Scientist: The target is a bacterial DUF86 domain-containing protein: MLRDWIQFYDDLIEFCSRILDYTAGLTREDFEESKVIYDATVRNVELIGEAAKNIPEQIRLQIPDVPWQRLIATRNILAHDYFGINNDILWDIIENKVPELAHKLRTVKKQLPALFDENTL

The starting design is an antibody Fv: VH: EVQLVESGGGLVQPGGSLRLSCAASGFTISDQRMSWVRQAPGKGLEWVSVITRDGSTNYADSVKGRFTISRHNSKNTLYLQMNSLRAEDTAVYYCARIQISLDVWGQGTTVTVSS VL: DIVMTQSPSFLSASVGDRVTITCRASQGVGSKDFAWYQQKPGKAPKLLIYAAKFLESGVPSRFSGSGSGTEFTLTISSLQPEDFATYYCQQSGRRYGFTFGQGTKLEIK

Predicted complex (target, then binder):
């Protein structure tokens, strides 16, 4: 489909929204103690990285305020088999990176509507 | 353009009931968390209720058991059913959208509870 | 229940002044769950700062937010006449409900 990347972009927004919904009102201690919420959050952080890989580079270049390389690399940090997940990094993602990313992604849709409506490439 | 328009306010006697409506345009209400917030004359903001994307609800202790938040997705409309109204429920009632925070607000509708 | 307490409740300042408003939470609040709002008389509130420190679209850069845990601060670096309003802090968590501070009314001298 000529518009497959738009679905991946909307998926990024959805995954951010899920993380914010899951962790709303939790302290770090509450988050780390809830196995279900923890695992669901980690999964959606990984999904953000996967979806970001599927945004074509020519599209990413038009949206430079989104830190594409960092999003893609975050999955690798969280997939640390031998040492487990770094909970300090995970919590920073939840508290700071996800809110800012969600806001940037929605702002781009508002500011560059032609990129999403008329020309997919 | 994103817009929220409240209606259904009015004068009601203590113990009475009233249903507020909030019509949304420019977005789908079931895709967002939605909230009611009220403000008594000359007072600060008081959160009333929230409905999440999955339909879960929560209420301020002051209204729990008397007020019900709901939505009708095909009408793109949020509701607040208010029962057993008291004088202290007198306020301007705002509906608001929650993306990260309360980013879009309606103009408010006034509820007056008086004998 | 998380109680949000603002300081001061009332503030008088001149155009050009640096203004600071503090919000204290009775328990720790995640930064992502904290916001600041501005309200002018007769108008609905307007979001200024989301996730403790990020400006909402269209908000002038003279506004900034900081803090974490139990202490949060809104700063206006150079007060303008249009900043004459009441300011509210708020925590927004699905599990703990939502609460607002009592408000800070800012008047221009």
């Amino acid at each position: 489909m000529l518009r497959d990347w738009i679905q991946f972009y909307d998926d990024l927004i959805e995954f951010c929204s899920r993380i914010l919904d899951y962790t709303a009102g939790l302290t770090r201690e509450d988050f780390e103690e809830s196995k279900v919420i923890y695992d669901a959050t980690v999964r959606n952080v990984e999904l953000i990285g996967e979806a970001a890989k599927n945004i074509p580079e020519q599209i990413r270049l038009q949206i430079p305020d989104v830190p594409w390389q960092r999003l893609i690399a975050t999955r690798n940090i969280l997939a640390h088999d031998y040492f487990g997940i770094n909970n300090d990094i995970l919590w920073d993602i939840i508290e700071n990176k996800v809110p800012e990313l969600a806001h940037k992604l929605r702002t781009v849709k508002k500011q560059l509507p032609a990129l999403f409506d008329e020309n997919t490439l | 353009e994103v817009q929220l328009v409240e209606s259904g306010g009015g004068l009601v006697q203590p113990g009475g009931s009233l249903r507020l409506s909030c019509a949304a345009s420019g977005f789908t209400i079931s895709d967002q968390r939605m909230s009611w917030v009220r403000q008594a004359p000359g007072k600060g903001l008081e959160w009333v209720s929230v409905i999440t994307r999955d339909g879960s609800t929560n209420y301020a202790d002051s209204v729990k058991g008397r007020f019900t938040i709901s939505r009708h997705n095909s009408k793109n409309t949020l509701y607040l059913q208010m029962n057993s109204l008291r004088a202290e429920d007198t306020a301007v009632y705002y509906c608001a959208r929650i993306q990260i925070s309360l980013d879009v607000w309606g103009q408010g509708t006034t509820v007056t509870v008086s004998s | 229940d998380i109680v949000m307490t603002q300081s001061p409740s009332f503030l008088s300042a001149s155009v050009g002044d640096r203004v600071t408003i503090t919000c204290r939470a009775s328990q720790g609040v995640g930064s992502k769950d904290f916001a600041w709002y501005q309200q002018k008389p007769g108008k609905a509130p307007k979001l200024l700062i989301y996730a403790a420190k990020f400006l909402e679209s269209g908000v002038p850069s003279r506004f900034s937010g900081s803090g974490s845990g139990t202490e949060f601060t809104l700063t206006i670096s150079s007060l303008q006449p249009e900043d004459f309003a009441t300011y509210y802090c708020q925590q927004s968590g699905r599990r703990y409900g939502f609460t607002f501070g009592q408000g800070t009314k800012l008047e221009i001298k």

How does it sit?

Colleague: All structures and binding effects here are a model's presumably sensible estimates, not measurements. Binder residues carry HC or LC, for heavy or light chain; unprefixed residues are the target's. Numbering is sequential along each chain.

HC Arg33 forms a salt bridge with Asp21, and HC Arg53 with Glu14 and Asp21, on a target helix. In CDR-L1, LC Lys32 and LC Asp33 hydrogen-bond to the backbone of Thr23 and Gly25, respectively. LC Tyr50 and CDR-L2 cover the helical stretch from Asn96 to His103.

Scientist: What does LC p.Phe54Tyr do?

Colleague: Predicted affinity is higher, so this mutant becomes the template. In CDR-L2, phenylalanine rests against Glu100, whereas tyrosine also covers Pro99 and His103. That broader fit probably helps, although contacts shift elsewhere too: HC Arg53 gains a hydrogen bond to Ser17, and LC Lys32 loses its salt bridge with Glu95.

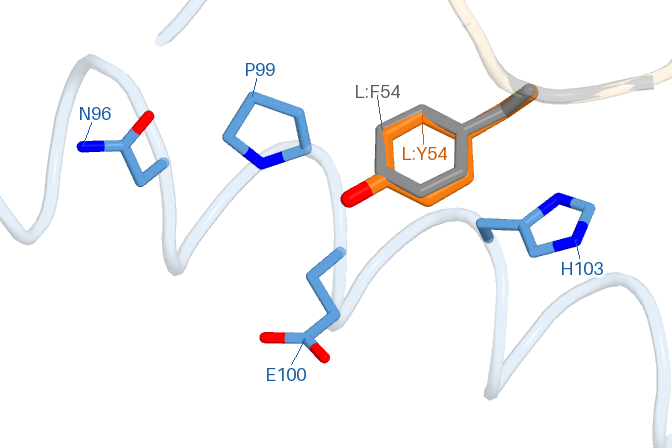
LC p.Phe54Tyr overlaid near Pro99, Glu100 and His103, with the old side chain gray, the new orange and target residues blue. Dashes in these pictures mark polar contacts in a single prediction; the discussion ignores those that don't recur across predictions.

Scientist: And HC p.Arg33Leu with LC p.Ser31Asp?

Colleague: The pair is predicted to bind far worse than the template. Leucine still touches Asp21 but cannot pair with its charge, and aspartate loses serine's backbone hydrogen bond with Glu95, perhaps through repulsion between acids. Either change could be responsible.

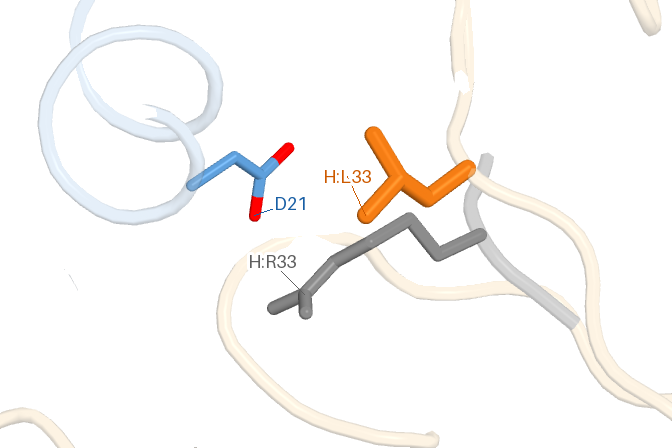
HC p.Arg33Leu beside Asp21.

Scientist: What about HC p.Arg53Gln with LC p.Ser57Ala?

Colleague: The predicted effect is strongly negative. Glutamine replaces arginine's salt bridges and Ser17 bond with a hydrogen bond to Glu14. Alanine lies against Lys110 as serine does, so the lost charge is the likelier cause.

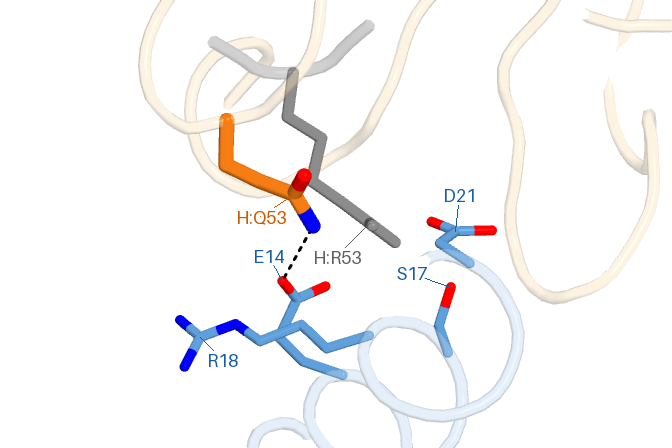
HC p.Arg53Gln near Glu14, Ser17 and Asp21.

Scientist: How do LC p.Ser31Arg and LC p.Tyr54Trp fare?

Colleague: They underperform badly in silico. Arginine keeps the Glu95 bond and adds one to Asn96, but tryptophan holds only Glu100, losing Pro99 and His103. The larger ring may fit poorly, though its effect is not isolated.

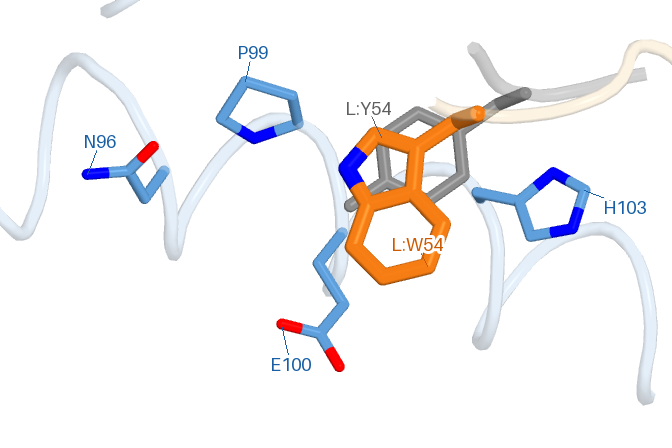
LC p.Tyr54Trp near Pro99, Glu100 and His103.

Scientist: And LC p.Asp33Tyr with LC p.Ser92Glu?

Colleague: Predicted affinity is much lower. In the template, aspartate fits against Ala24 and bonds to Gly25, which serine grazes. Larger residues might crowd this target loop, but the mutant has no reliable pose to confirm that.

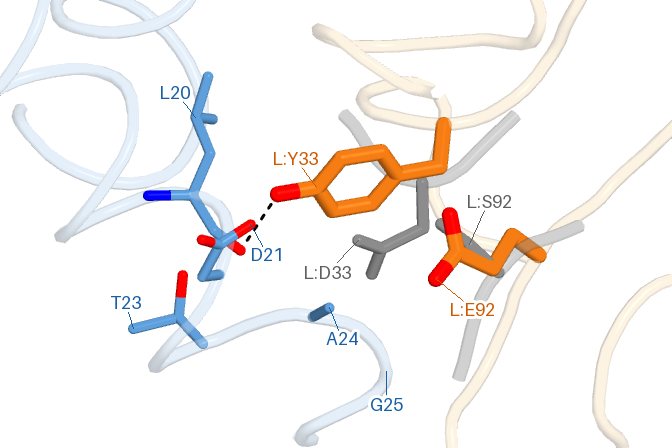
LC p.Asp33Tyr and LC p.Ser92Glu near Ala24 and Gly25.

Scientist: What does HC p.Arg53Gln do alone?

Colleague: It is predicted to be strongly deleterious. Glutamine now hydrogen-bonds to Asp21, again giving up the salt bridges and the Ser17 bond. This change suffices for a large loss, suggesting that a neutral amide poorly replaces arginine between these acids.

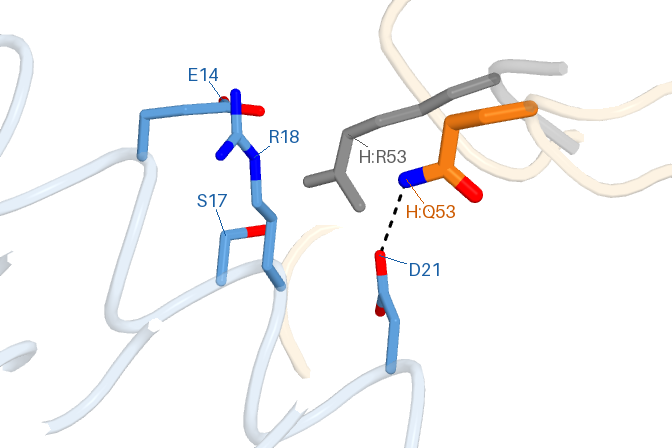
HC p.Arg53Gln with Glu14, Ser17, Arg18 and Asp21.

Scientist: And LC p.Lys32Pro?

Colleague: This mutant is predicted to bind much worse. Proline still meets Leu20 and Glu95 and trades Ile94 for Pro99, but the Thr23 hydrogen bond disappears, as does the bond from LC Ser31 to Glu95. Proline lacks a hydrogen-bond donor and restricts the backbone, which may explain both.

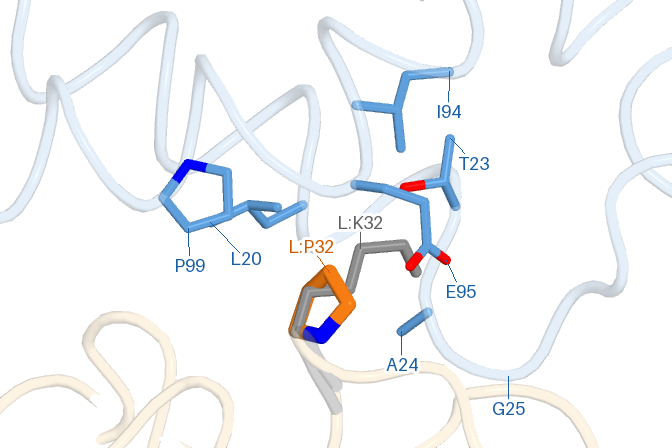
LC p.Lys32Pro near Leu20, Thr23, Ile94 and Glu95.

Scientist: What about LC p.Asp33Leu?

Colleague: Predicted affinity is lower. Leucine leaves Ala24 and Gly25 for Leu20 and Asp21, while HC Arg53 loses its Asp21 salt bridge. Without a polar anchor on the target loop, the binder seems to settle differently.

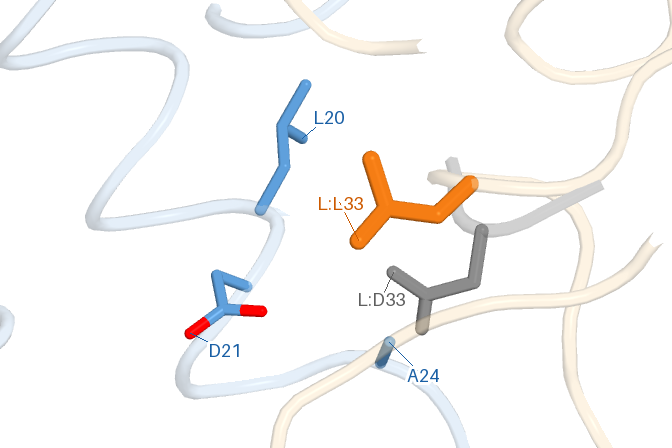
LC p.Asp33Leu overlaid near Leu20, Asp21 and Ala24.

Scientist: And LC p.Asp33Glu with LC p.Ser57Thr?

Colleague: Together they have a large negative predicted effect. The mutant cannot be placed with confidence, so the fate of the old Ala24, Gly25 and Lys110 contacts is unknown. Glutamate may be too long for aspartate's bond, but threonine could also contribute.

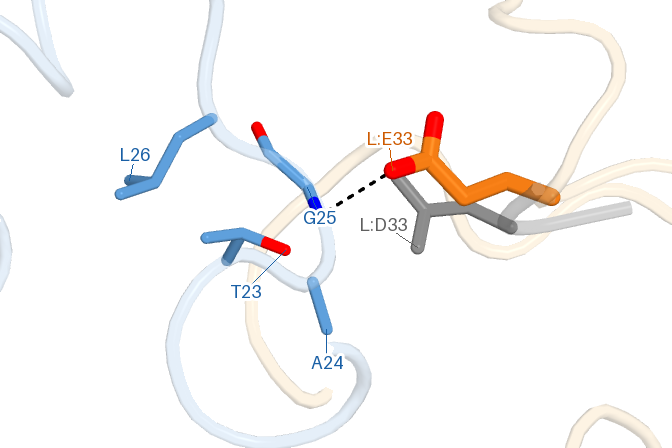
LC p.Asp33Glu beside Thr23 through Leu26.

Scientist: How about HC p.Arg33Lys with HC p.Arg53Phe?

Colleague: The combination is predicted to be neutral, and the template stays. Lysine preserves the Asp21 salt bridge. Phenylalanine gives up arginine's polar contacts but lies against Arg18, Asp21 and Tyr22. That packing, which glutamine lacks, may compensate, along with new contacts from CDR-H3 to Ile13, Ser17 and Arg106.

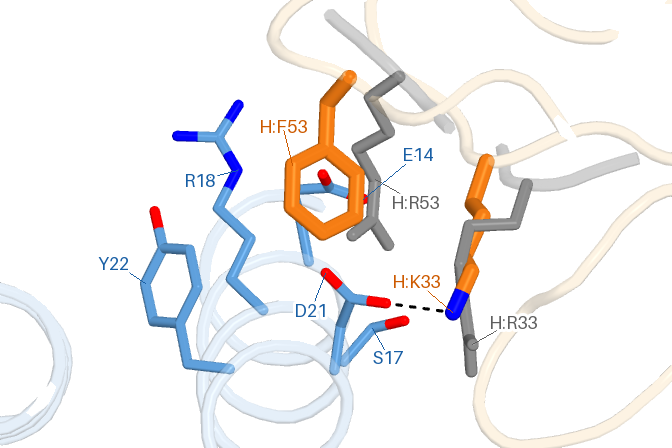
HC p.Arg53Phe and HC p.Arg33Lys near Arg18, Asp21 and Tyr22.

Scientist: And HC p.Arg33Lys with LC p.Ser57Leu?

Colleague: Predicted affinity is about the same, so neither is kept. Lysine again pairs with Asp21, and leucine takes over serine's contact with Lys110. Either positive side chain apparently serves Asp21.

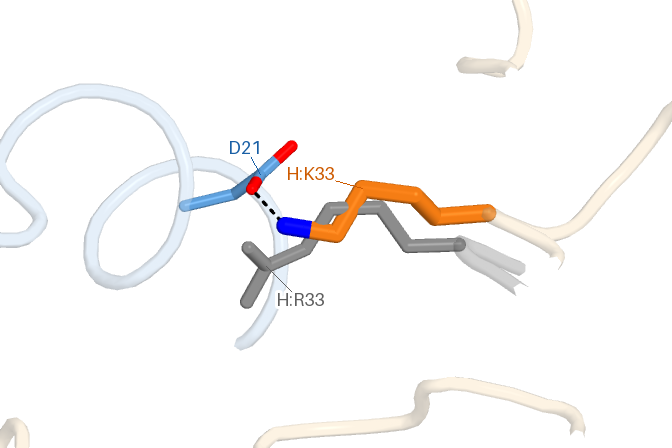
HC p.Arg33Lys beside Asp21.

Scientist: What does LC p.Tyr54Gln do?

Colleague: It greatly underperforms the template in silico. The ring covering Pro99, Glu100 and His103 is gone, and a flexible amide probably cannot replace it, though no dependable pose emerges to show why.

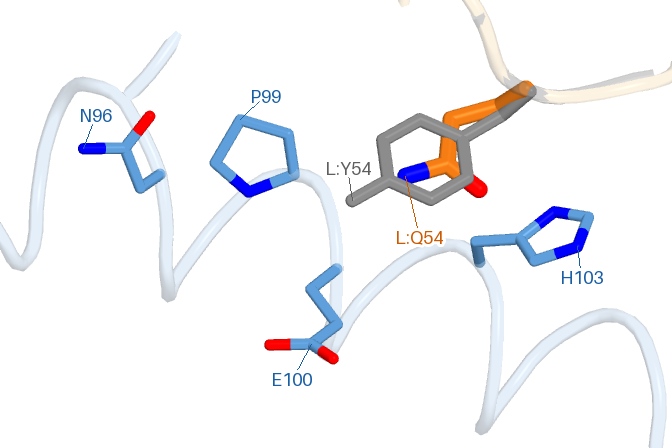
LC p.Tyr54Gln laid onto the template's pose near Pro99, Glu100 and His103.

Scientist: And LC p.Leu55Phe with LC p.Arg94Gly?

Colleague: The predicted effect is negative. Phenylalanine, like leucine, only brushes His103. Glycine stays marginally in touch with Ala24 but loses Gly25, and LC Ser31 loses its Glu95 bond. These small differences explain little; glycine might loosen CDR-L3.

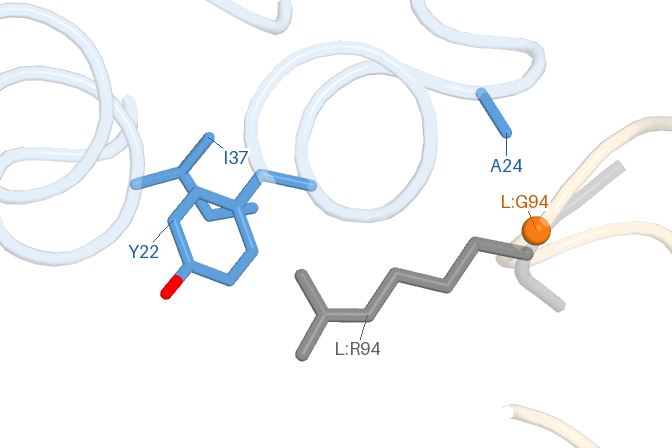
LC p.Arg94Gly near Tyr22, Ala24 and Ile37.

Scientist: What about LC p.Tyr54Ser?

Colleague: It is predicted to bind far worse. Serine scarcely reaches Glu100 and misses Pro99 and His103, while HC Ile100 comes away from Leu20. The ring may therefore help seat the wider interface.

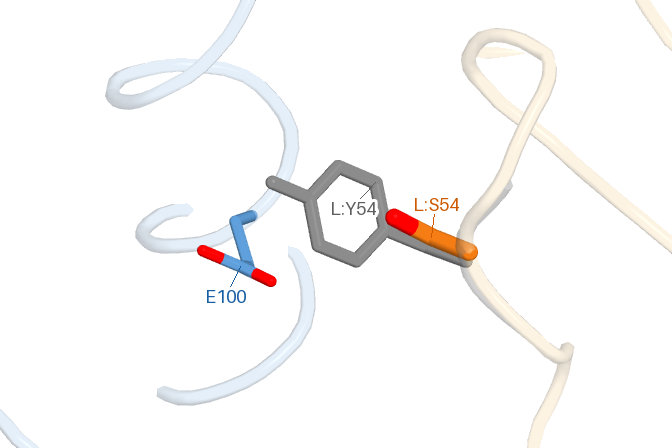
LC p.Tyr54Ser overlaid beside Glu100.

Scientist: And LC p.Tyr50Lys with LC p.Leu55Tyr?

Colleague: These are predicted to be highly deleterious together. The template's LC Tyr50, a framework residue, packs against and hydrogen-bonds to His103 and Arg106. Lysine merely skims His103 and may be repelled by Arg106. LC Tyr55 stays as peripheral as leucine, so suspicion falls on lysine.

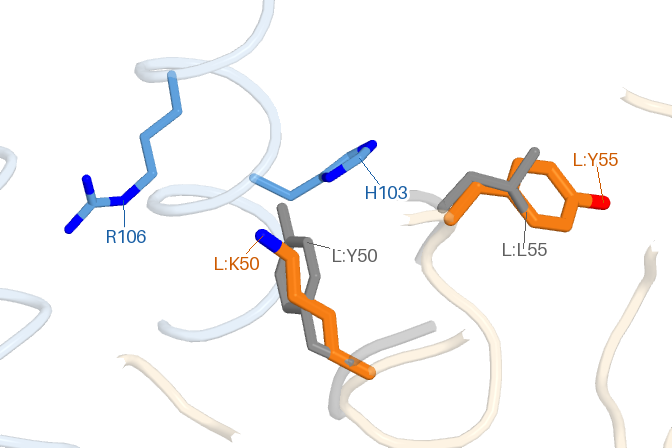
LC p.Tyr50Lys and LC p.Leu55Tyr near His103 and Arg106.

Scientist: How does LC p.Ser31Thr fare?

Colleague: Predicted binding is essentially unchanged, and the template stands. Threonine loses the backbone hydrogen bond and only grazes Glu95, suggesting that this bond is dispensable.

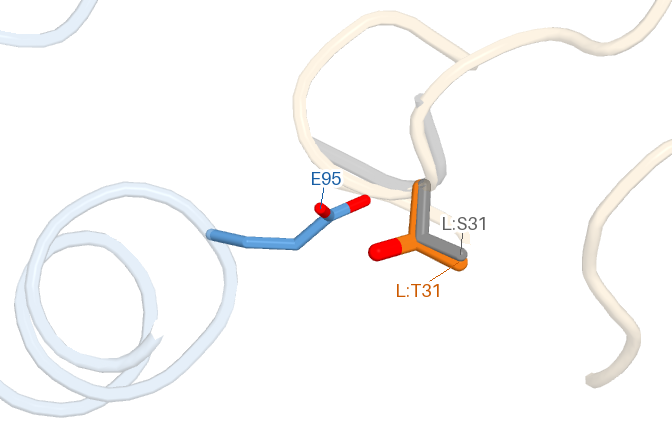
LC p.Ser31Thr beside Glu95.

Scientist: And HC p.Gln32Arg with LC p.Arg94Lys?

Colleague: This mutant outperforms the template in silico and replaces it. In CDR-H1, glutamine has no stable contact, whereas arginine forms a salt bridge with Glu14. In CDR-L3, lysine exchanges glancing contacts with Ala24 and Gly25 for a salt bridge with Asp30. Both pairings plausibly help, but their contributions cannot be separated.

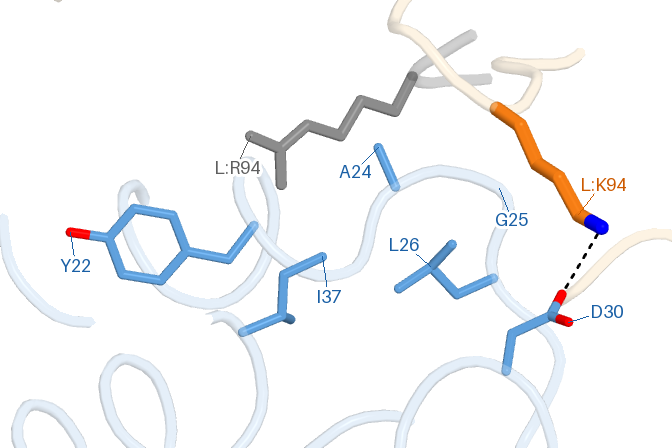
LC p.Arg94Lys near Ala24, Gly25 and Asp30.

Scientist: Which design is best overall?

Colleague: The one carrying LC p.Phe54Tyr, HC p.Gln32Arg and LC p.Arg94Lys, which has a confidently modelled interface and is predicted to bind far better than the start: VH: EVQLVESGGGLVQPGGSLRLSCAASGFTISDRRMSWVRQAPGKGLEWVSVITRDGSTNYADSVKGRFTISRHNSKNTLYLQMNSLRAEDTAVYYCARIQISLDVWGQGTTVTVSS VL: DIVMTQSPSFLSASVGDRVTITCRASQGVGSKDFAWYQQKPGKAPKLLIYAAKYLESGVPSRFSGSGSGTEFTLTISSLQPEDFATYYCQQSGKRYGFTFGQGTKLEIK

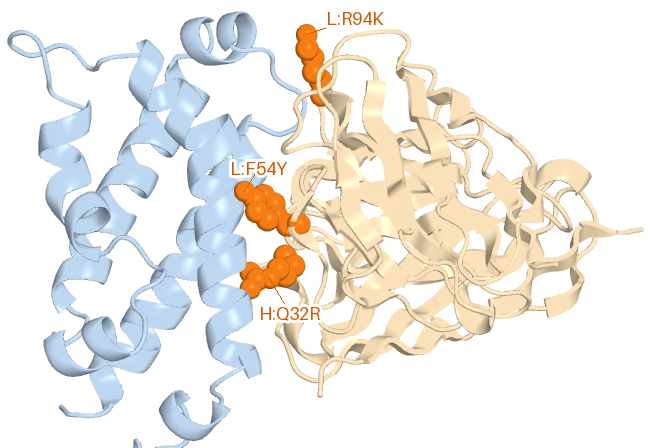
The final complex, with the target pale blue, the binder pale orange and side chains that differ from the start as orange spheres.

Scientist: What does this target want from a binder?

Colleague: The predictions favor positive side chains facing its acids: HC Arg32 at Glu14, arginine or lysine at HC position 33 for Asp21, HC Arg53 between those acids, and LC Lys94 at Asp30. Phenylalanine at HC position 53 appears tolerable, at least alongside HC Lys33.

They also favor LC Tyr50 against His103 and Arg106, LC Tyr54 across Pro99, Glu100 and His103, and LC Lys32 and LC Asp33 bonding to the backbone at Thr23 and Gly25.

They argue against glutamine at HC position 53, proline at LC position 32, leucine at LC position 33, and serine or glutamine at LC position 54. On the weaker evidence of paired changes, they also discourage enlarging LC Asp33 or LC Tyr54, removing the charge of HC Arg33, and replacing LC Tyr50 with lysine.